The binder covers a shallow, mostly nonpolar surface on the target, built from neighbouring helices and the loops that join them. Alanines and large hydrophobic side chains make up much of it, while arginines and a few polar loop residues supply charge and hydrogen-bonding groups. The target is a bacterial YqcC family protein. The binder is a nanobody, a single antibody domain that reaches its target mainly through three variable loops, CDR1, CDR2 and CDR3. Every structure and binding outcome described here comes from a prediction model, not from an experiment.

Target sequence: MTTRNPREQLEMIETELRHLGLLAGPIQPAEIVSSAFGMAAMSFEQWLVKVFLPRAYEASYKNQWPPQSQVGIAAIRNFDGQDEYASLVTLLCEFDQIAEAYSRQYATT

Starting nanobody: EVQLQASGGGFVQPGGSLRLSCAASGYTSDIFAIGWFRQAPGKEREFVSAISIIWPIETYYADSVKGRFTISRDNSKNTVYLQMNSLRAEDTATYYCAPLYLTSRGFRPDEYDYWGQGTQVTVSS

This is the structural model for those sequences.
Amino acid sequence: MTTRNPREQLEMIETELRHLGLLAGPIQPAEIVSSAFGMAAMSFEQWLVKVFLPRAYEASYKNQWPPQSQVGIAAIRNFDGQDEYASLVTLLCEFDQIAEAYSRQYATT
Amino acid sequence: EVQLQASGGGFVQPGGSLRLSCAASGYTSDIFAIGWFRQAPGKEREFVSAISIIWPIETYYADSVKGRFTISRDNSKNTVYLQMNSLRAEDTATYYCAPLYLTSRGFRPDEYDYWGQGTQVTVSS
């Protein structure tokens, strides 16, 4: 069980991405990938940094969450058997739970 | 296992338009995106467009179709659409839709997924 709000969780995810060497420098605005090269060349790790993280921060500032978030499931699949990513996978799975909980609260309004 | 059915192909003159549909059934909870691919005789299958299923929702296009094709999704019907405008002879192919998973090597279909028969698009004067 986690007591963190979504932004706090994203800060932990960002820290882990930097620790793993996947993110350096300031977070750039979300990249809109419109080419076969970007689509075919973008790894899951790159998608986390270039698409997921900036969009999730935007959502945190707008307090606008989707009904479902499944980045944790994708991370489990992508990092299966790779112990060095275990902390990142846990943080992403926790983010899914936090985002879903916040979305459910908003669905009642 | 996911079952996807592509439809909406046909014959059209250059500059014309067609709208393809991809109806999905089965398990979609762990699919990253739905993608359109095409294959002309004697050529390798190539990526055309994709729309993500997992949040955040984004659209993706091959350079050869950017600005001419638009992908969209109707969540209530579990259907993905590909609006194809300004069609050219080189767009002639069998079009397939398939589930996509984001991997360490990029957006990839699962090698065990069945792609179905596809739908033929023929652009000819």

Residues are counted sequentially along each chain. In the starting model, CDR2 does much of the work: binder Trp55 sits among target Phe52, Ala56, Ala59, Trp65, Pro66 and Phe95, while binder Glu58 pairs with target Arg55. CDR3 lies along target Phe44 and Trp47, and CDR1 reaches Trp47 and Arg77. Each trial below alters the template, meaning the best design so far, which at first is this starting nanobody.

Trial 1 makes the substitution W55F in CDR2, where the tryptophan fills the mostly nonpolar pocket just described. The variant is inferior by the score, so the template stays. The model gives no reliable placement for Phe55. Phenylalanine is aromatic too, but smaller, and probably fills the pocket less completely.

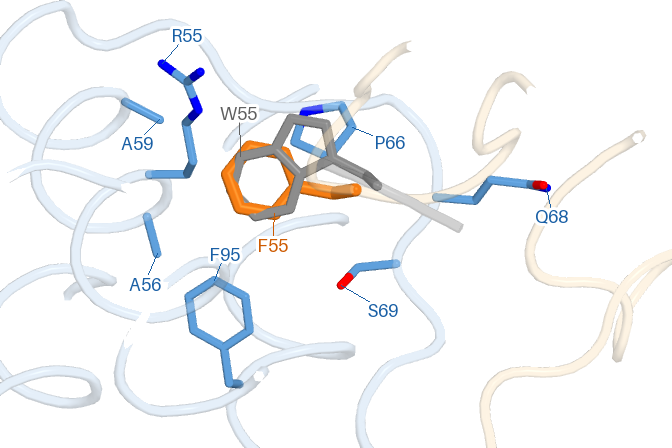
W55F in close-up, with the old side chain gray, the new one orange and target residues including Arg55, Ala56, Ala59, Pro66 and Phe95 blue. Throughout, dashed lines are the polar contacts of just the one model drawn; the text goes by what most predictions agree on, which may be fewer bonds.

Trial 2 combines E58R in CDR2 with L102I and R105H in CDR3. Glu58 packs on target Val51 and forms a salt bridge with Arg55; Leu102 packs on Phe44 and Trp47, and its backbone hydrogen-bonds to Asn78; Arg105 has no steady contact. The trio is predicted to bind far worse, and the template is kept. No dependable pose emerges. Arginine at 58 would set like charges against each other at target Arg55, a plausible contributor, though the three effects cannot be separated.

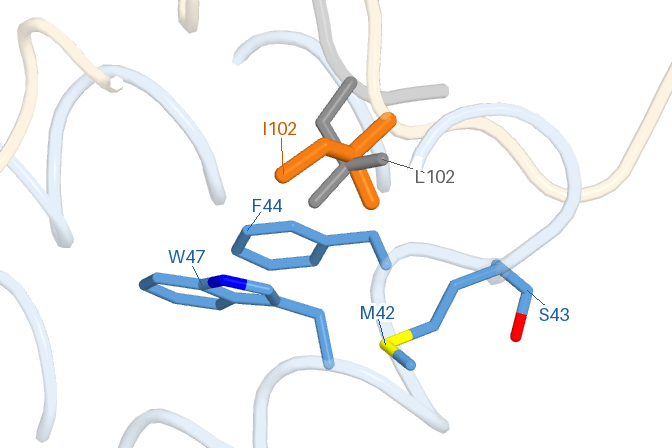
L102I in close-up, with target Met42, Ser43, Phe44 and Trp47.

Trial 3 pairs F32Y in CDR1 with E58L in CDR2. Phe32 packs on target Trp47, and Glu58 holds its salt bridge to Arg55. Together they are inferior by the score, and the template does not change. The new contacts cannot be read with confidence. Leucine cannot replace the negative charge facing Arg55, which may matter, but F32Y could share the blame.

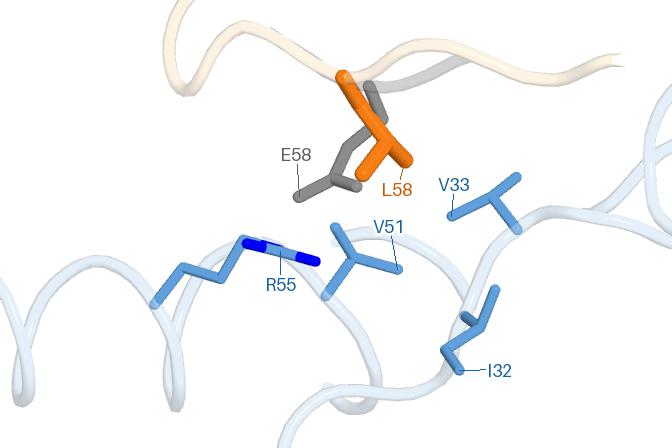
E58L in close-up, with target Ile32, Val33, Val51 and Arg55.

Trial 4 tests D30Y in CDR1, where the aspartate's backbone hydrogen-bonds to target Arg77. The result is about level with the template, which is retained. Tyr30 now packs on Arg77, and this contact may compensate for the lost hydrogen bond.

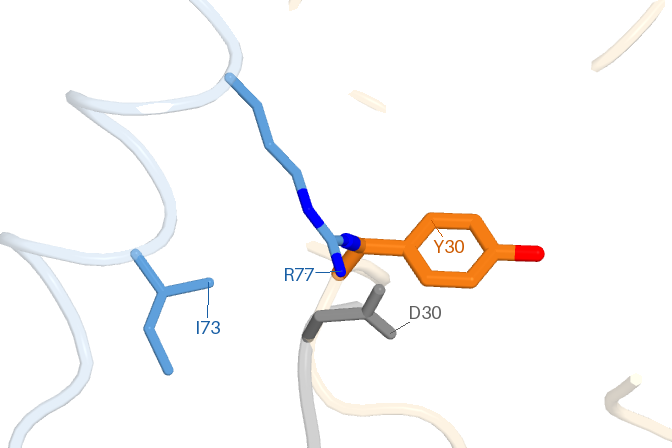
D30Y in close-up, with target Ile73 and Arg77.

Trial 5 changes two neighbours in CDR2, I54S and W55E. Ile54 packs on target Gln70, and Trp55 occupies its nonpolar pocket. This variant is predicted to bind far worse, leaving the template in place. Its interface is not modelled reliably. A charged glutamate is a poor match for a pocket lined largely by nonpolar side chains, though the loss of Ile54 may add to the damage.

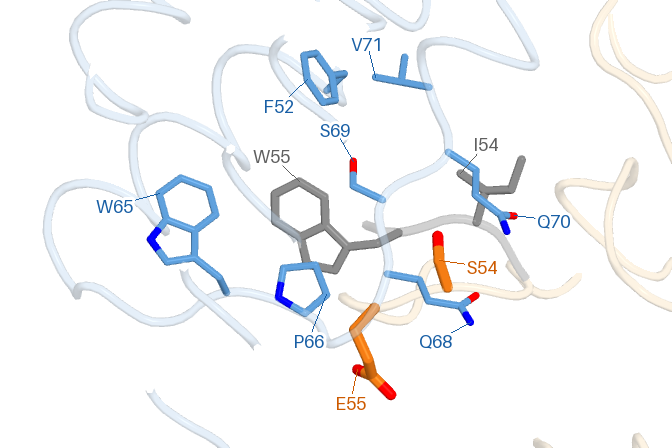
I54S and W55E, the variant laid onto the earlier design's pose, with target residues including Phe52, Trp65, Pro66 and Gln70.

Trial 6 joins T103L and G106D in CDR3. Thr103 shares a backbone-to-backbone hydrogen bond with target Phe44, while Gly106 only grazes Ala40, Met42 and Ser43. By the score the pair is inferior, so the template carries on. Leu103 packs on Ser43 instead, Asp106 finds no steady partner, and framework Phe47 gains contact with target Ser35. These contacts do not show which substitution is responsible.

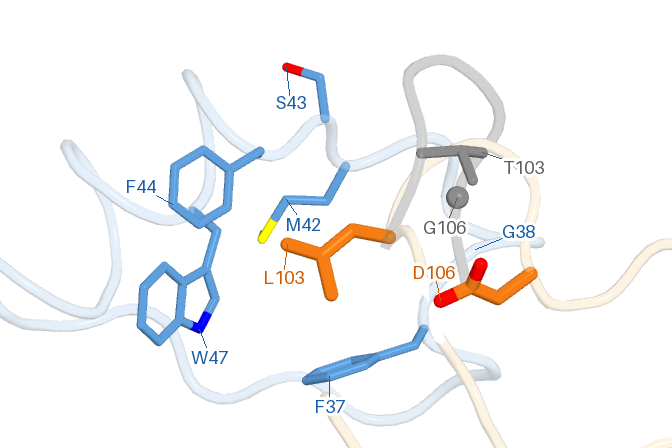
T103L and G106D, with the old binder laid onto the new pose, near target Met42, Ser43, Phe44 and Trp47.

Trial 7 makes T103G alone, at the same CDR3 position that hydrogen-bonds to target Phe44 through its backbone. The score hardly moves, and the template remains. Gly103 merely skims Met42, Ser43, Phe44 and Asn78. The threonine side chain therefore seems to contribute little here.

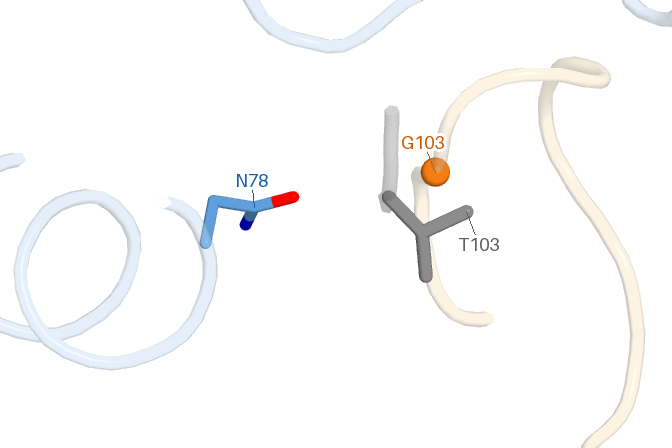
T103G in close-up, with target Asn78.

Trial 8 substitutes L100V in CDR3, where the leucine has no steady contact with the target. Predicted binding is essentially unchanged, and the template stands. Val100 just brushes target Met39. Swapping one nonpolar side chain for a slightly smaller one at the margin probably costs little.

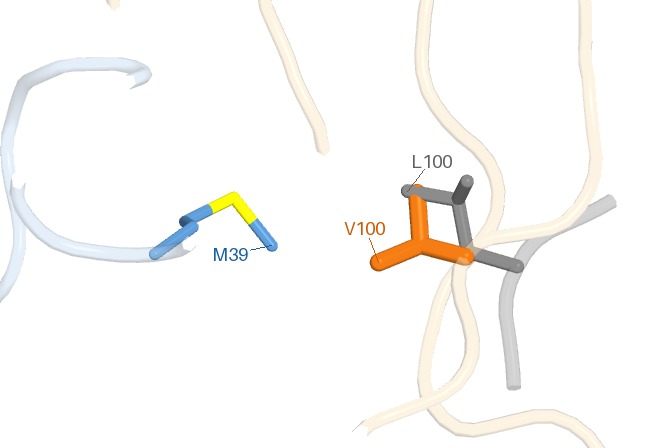
L100V in close-up, with target Met39.

Trial 9 returns to CDR1 with D30N, replacing the aspartate whose backbone hydrogen-bonds to target Arg77. The outcome is a near tie, so the template is not replaced. Asn30 packs on Arg77, while binder Tyr101 loses its own packing there. Continued contact with Arg77 may explain why losing the negative charge matters so little.

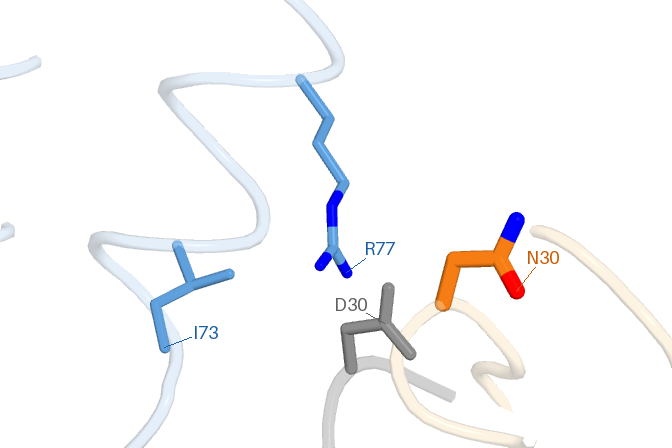
D30N in close-up, with target Ile73 and Arg77.

Trial 10 introduces L102T in CDR3. The leucine packs on target Phe44 and Trp47, and its backbone hydrogen-bonds to Asn78. The variant scores about the same, and the template persists. Thr102 keeps Phe44 and a hydrogen bond to Asn78 but gives up Trp47; elsewhere, framework Lys66 loses its hydrogen bond to Ser34. The retained contacts may offset the smaller nonpolar surface.

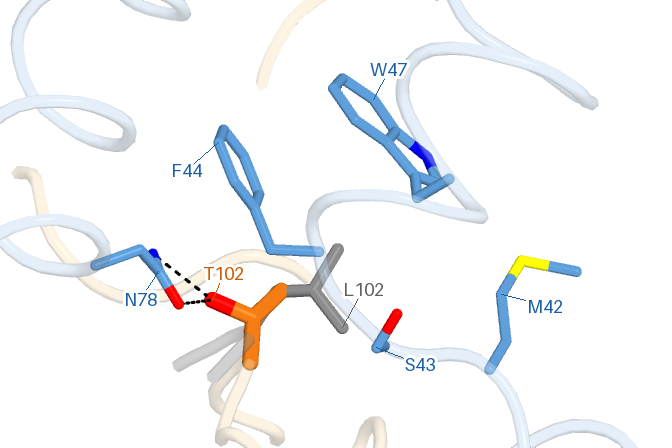
L102T in close-up, with target Met42, Ser43, Phe44, Trp47 and Asn78.

Trial 11 brings together F32Y in CDR1 with Y101I and R105G in CDR3. Phe32 packs on target Trp47, Tyr101 packs on Arg77, and Arg105 has no steady contact. The combination is predicted to bind far worse; the template holds. With no trustworthy pose, the cause cannot be assigned to any one of the three.

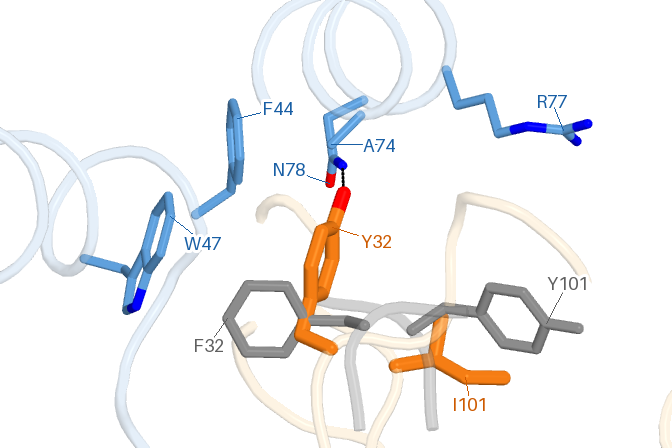
F32Y and Y101I in close-up, with target residues including Phe44, Trp47, Arg77 and Asn78.

Trial 12 pairs P56F in CDR2 with R108I in CDR3. Pro56 packs on target Trp47, Phe52 and Arg55, whereas Arg108 only grazes Ala40. The double variant is inferior by the score, and the template is unchanged. Its contacts are not resolved. Phenylalanine may be too bulky for the space proline occupies, but R108I clouds that reading.

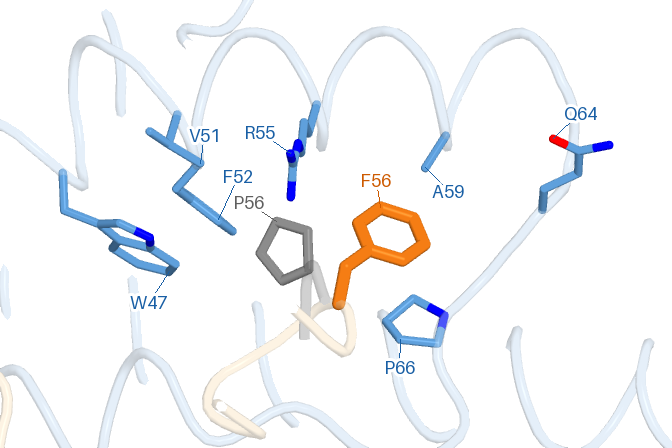
P56F in close-up, with target residues including Trp47, Phe52, Arg55 and Ala59.

Trial 13 isolates position 58 with E58F, removing the CDR2 glutamate that packs on target Val51 and forms the salt bridge to Arg55. It is predicted to bind worse, so the glutamate stays in the template. The pose is uncertain, but an uncharged ring cannot form that salt bridge, which is the likely cost.

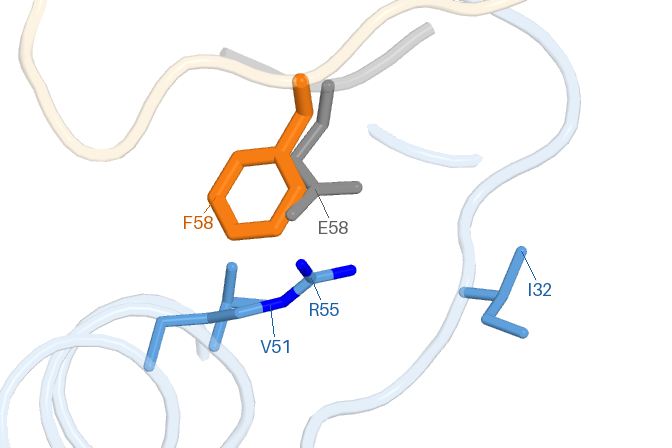
E58F in close-up, with target Ile32, Val51 and Arg55.

Trial 14 couples S29T in CDR1 with W55Y in CDR2. Ser29 lightly touches target Gln70; Trp55 fills the pocket around Phe52, Ala56 and Ala59. The pair is far inferior by the score, and the template survives intact. No firm placement is available. Tyrosine is smaller than tryptophan and brings a polar hydroxyl, either of which could hurt in this pocket, although S29T changes alongside it.

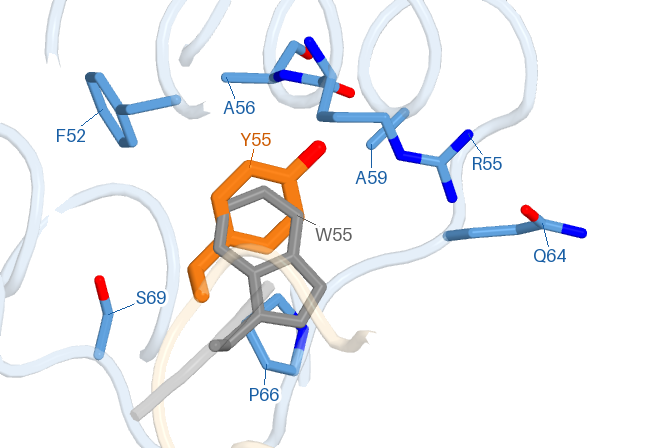
W55Y in close-up, with target residues including Phe52, Ala56, Ala59 and Pro66.

Trial 15 combines L102F and F107L in CDR3. Leu102 packs on target Phe44 and Trp47 with a backbone hydrogen bond to Asn78; Phe107 scarcely contacts Met42. This pair is superior by the score and becomes the new template. Phe102 packs on Ser43, Phe44 and Trp47, without the Asn78 bond, and Leu107 forms a backbone-to-backbone hydrogen bond with Ala40. The larger aromatic surface at 102 may help, but the two contributions are not separated.

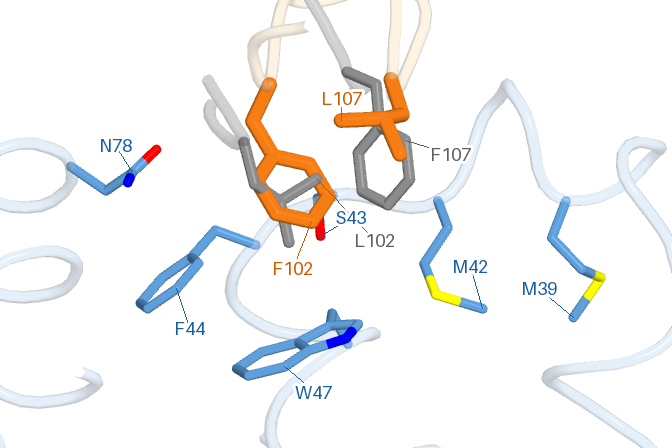
L102F and F107L in close-up, with target residues including Met39, Met42, Phe44 and Trp47.

Trial 16 applies D30L in CDR1, A50I in CDR2 and R105G in CDR3 to that template. There, Asp30 packs on target Arg77 and forms a salt bridge with it, Ala50 has no steady contact, and Arg105 grazes Ala40 and Ala41. The triple variant is predicted to bind better, and all three substitutions carry forward. Leu30 packs on Gln70, Ile73 and Ala74 and keeps a backbone hydrogen bond to Arg77; Ile50 packs on Ala36; Gly105 still grazes Ala40. Framework Phe47 loses Phe37. Added nonpolar contact at 30 and 50 is a reasonable explanation, with the shares unknown.

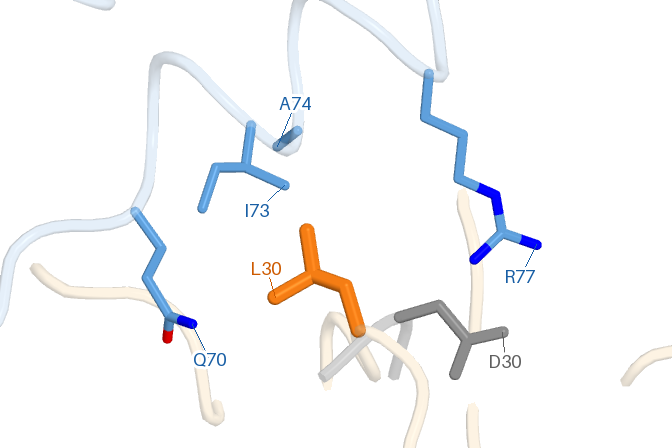
D30L in close-up, with target Gln70, Ile73, Ala74 and Arg77.

Trial 17 makes I53M in CDR2, at a residue with no steady target contact. The variant is far superior by the score and becomes the template. Met53 itself only skims target Gln70. Elsewhere, Glu58 gains packing on Arg55, and framework Tyr60 gains Ser35 and Ala36, while Phe47 loses Ala36. The benefit may be indirect, but these contacts do not fully explain its size.

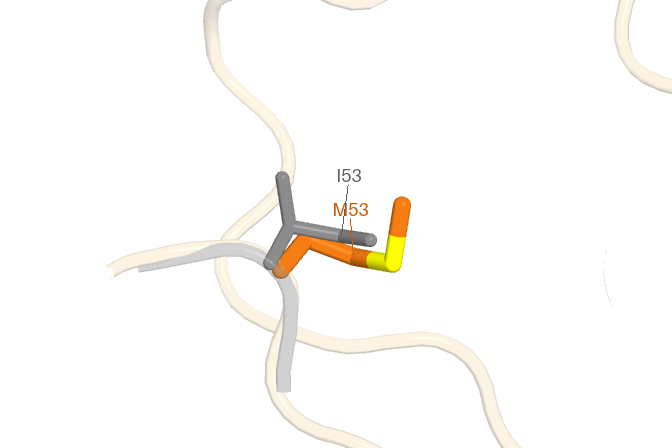
I53M in close-up, with no target residue near enough to be drawn.

Trial 18 groups P56W in CDR2 with F102M and R108L in CDR3. Pro56 packs on target Trp47, Phe52 and Arg55; Phe102 packs on Met42, Ser43, Phe44 and Trp47; Arg108 has no steady contact. The group is predicted to bind far worse, and the template stays as it was. Trp56 shifts to Arg55, Ala59 and Gln64, losing Trp47 and Phe52. Met102 drops Met42 but gains a backbone hydrogen bond to Asn78, and Leu108 remains without a steady partner. Ile50 also loses Ala36 and Met39. The disturbed packing fits the decline, but no single substitution can be held responsible.

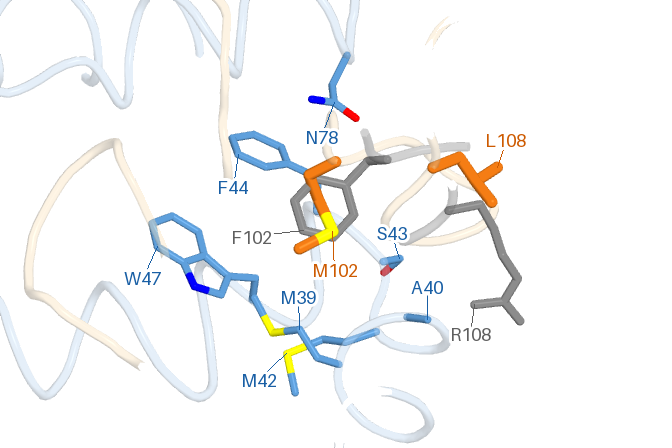
F102M and R108L in close-up, with target residues including Met39, Met42, Phe44, Trp47 and Asn78.

The overall best is the design from trial 17, which is predicted to bind far better than the starting nanobody. It carries D30L, A50I, I53M, L102F, R105G and F107L.

Final nanobody: EVQLQASGGGFVQPGGSLRLSCAASGYTSLIFAIGWFRQAPGKEREFVSIISMIWPIETYYADSVKGRFTISRDNSKNTVYLQMNSLRAEDTATYYCAPLYFTSGGLRPDEYDYWGQGTQVTVSS

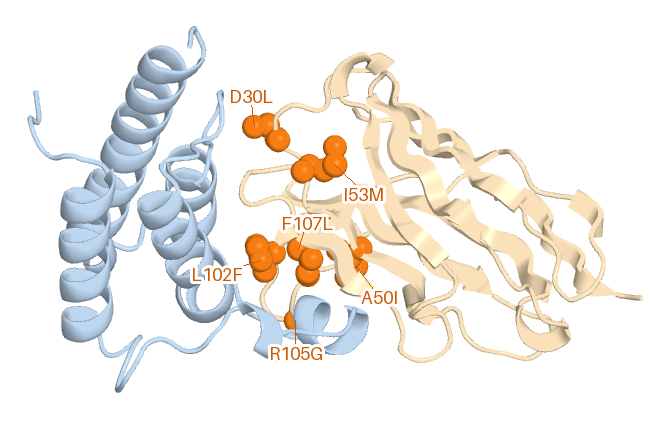
The whole final complex, with the target pale blue, the binder pale orange and the side chains that differ from the start shown as orange spheres.

For this target, the predictions favor a binder anchored by CDR2. Position 55 calls for tryptophan in the pocket around target Phe52, Ala56, Ala59 and Pro66: phenylalanine alone is worse, and variants containing tyrosine or glutamate there are far worse. Position 58 calls for an acid facing target Arg55, since phenylalanine alone costs predicted binding and variants with arginine or leucine also fall short. Proline at 56 looks worth keeping, though both bulky aromatic replacements were tested alongside other changes. Methionine at 53 is favored on its own evidence, even though its direct contact is slight.

Along target Phe44 and Trp47, phenylalanine at 102 is favored together with leucine at 107, while threonine at 102 merely matched the original leucine. Nonpolar side chains at 30 and 50 also look useful, but they arrived together with R105G. Position 30 is otherwise tolerant, accepting tyrosine or asparagine with little change, as do 100 with valine and 103 with glycine. Phenylalanine at 32 is a cautious choice, because tyrosine appeared only in losing combinations. The main things to avoid are shrinking or charging the residue at 55 and removing the negative charge at 58.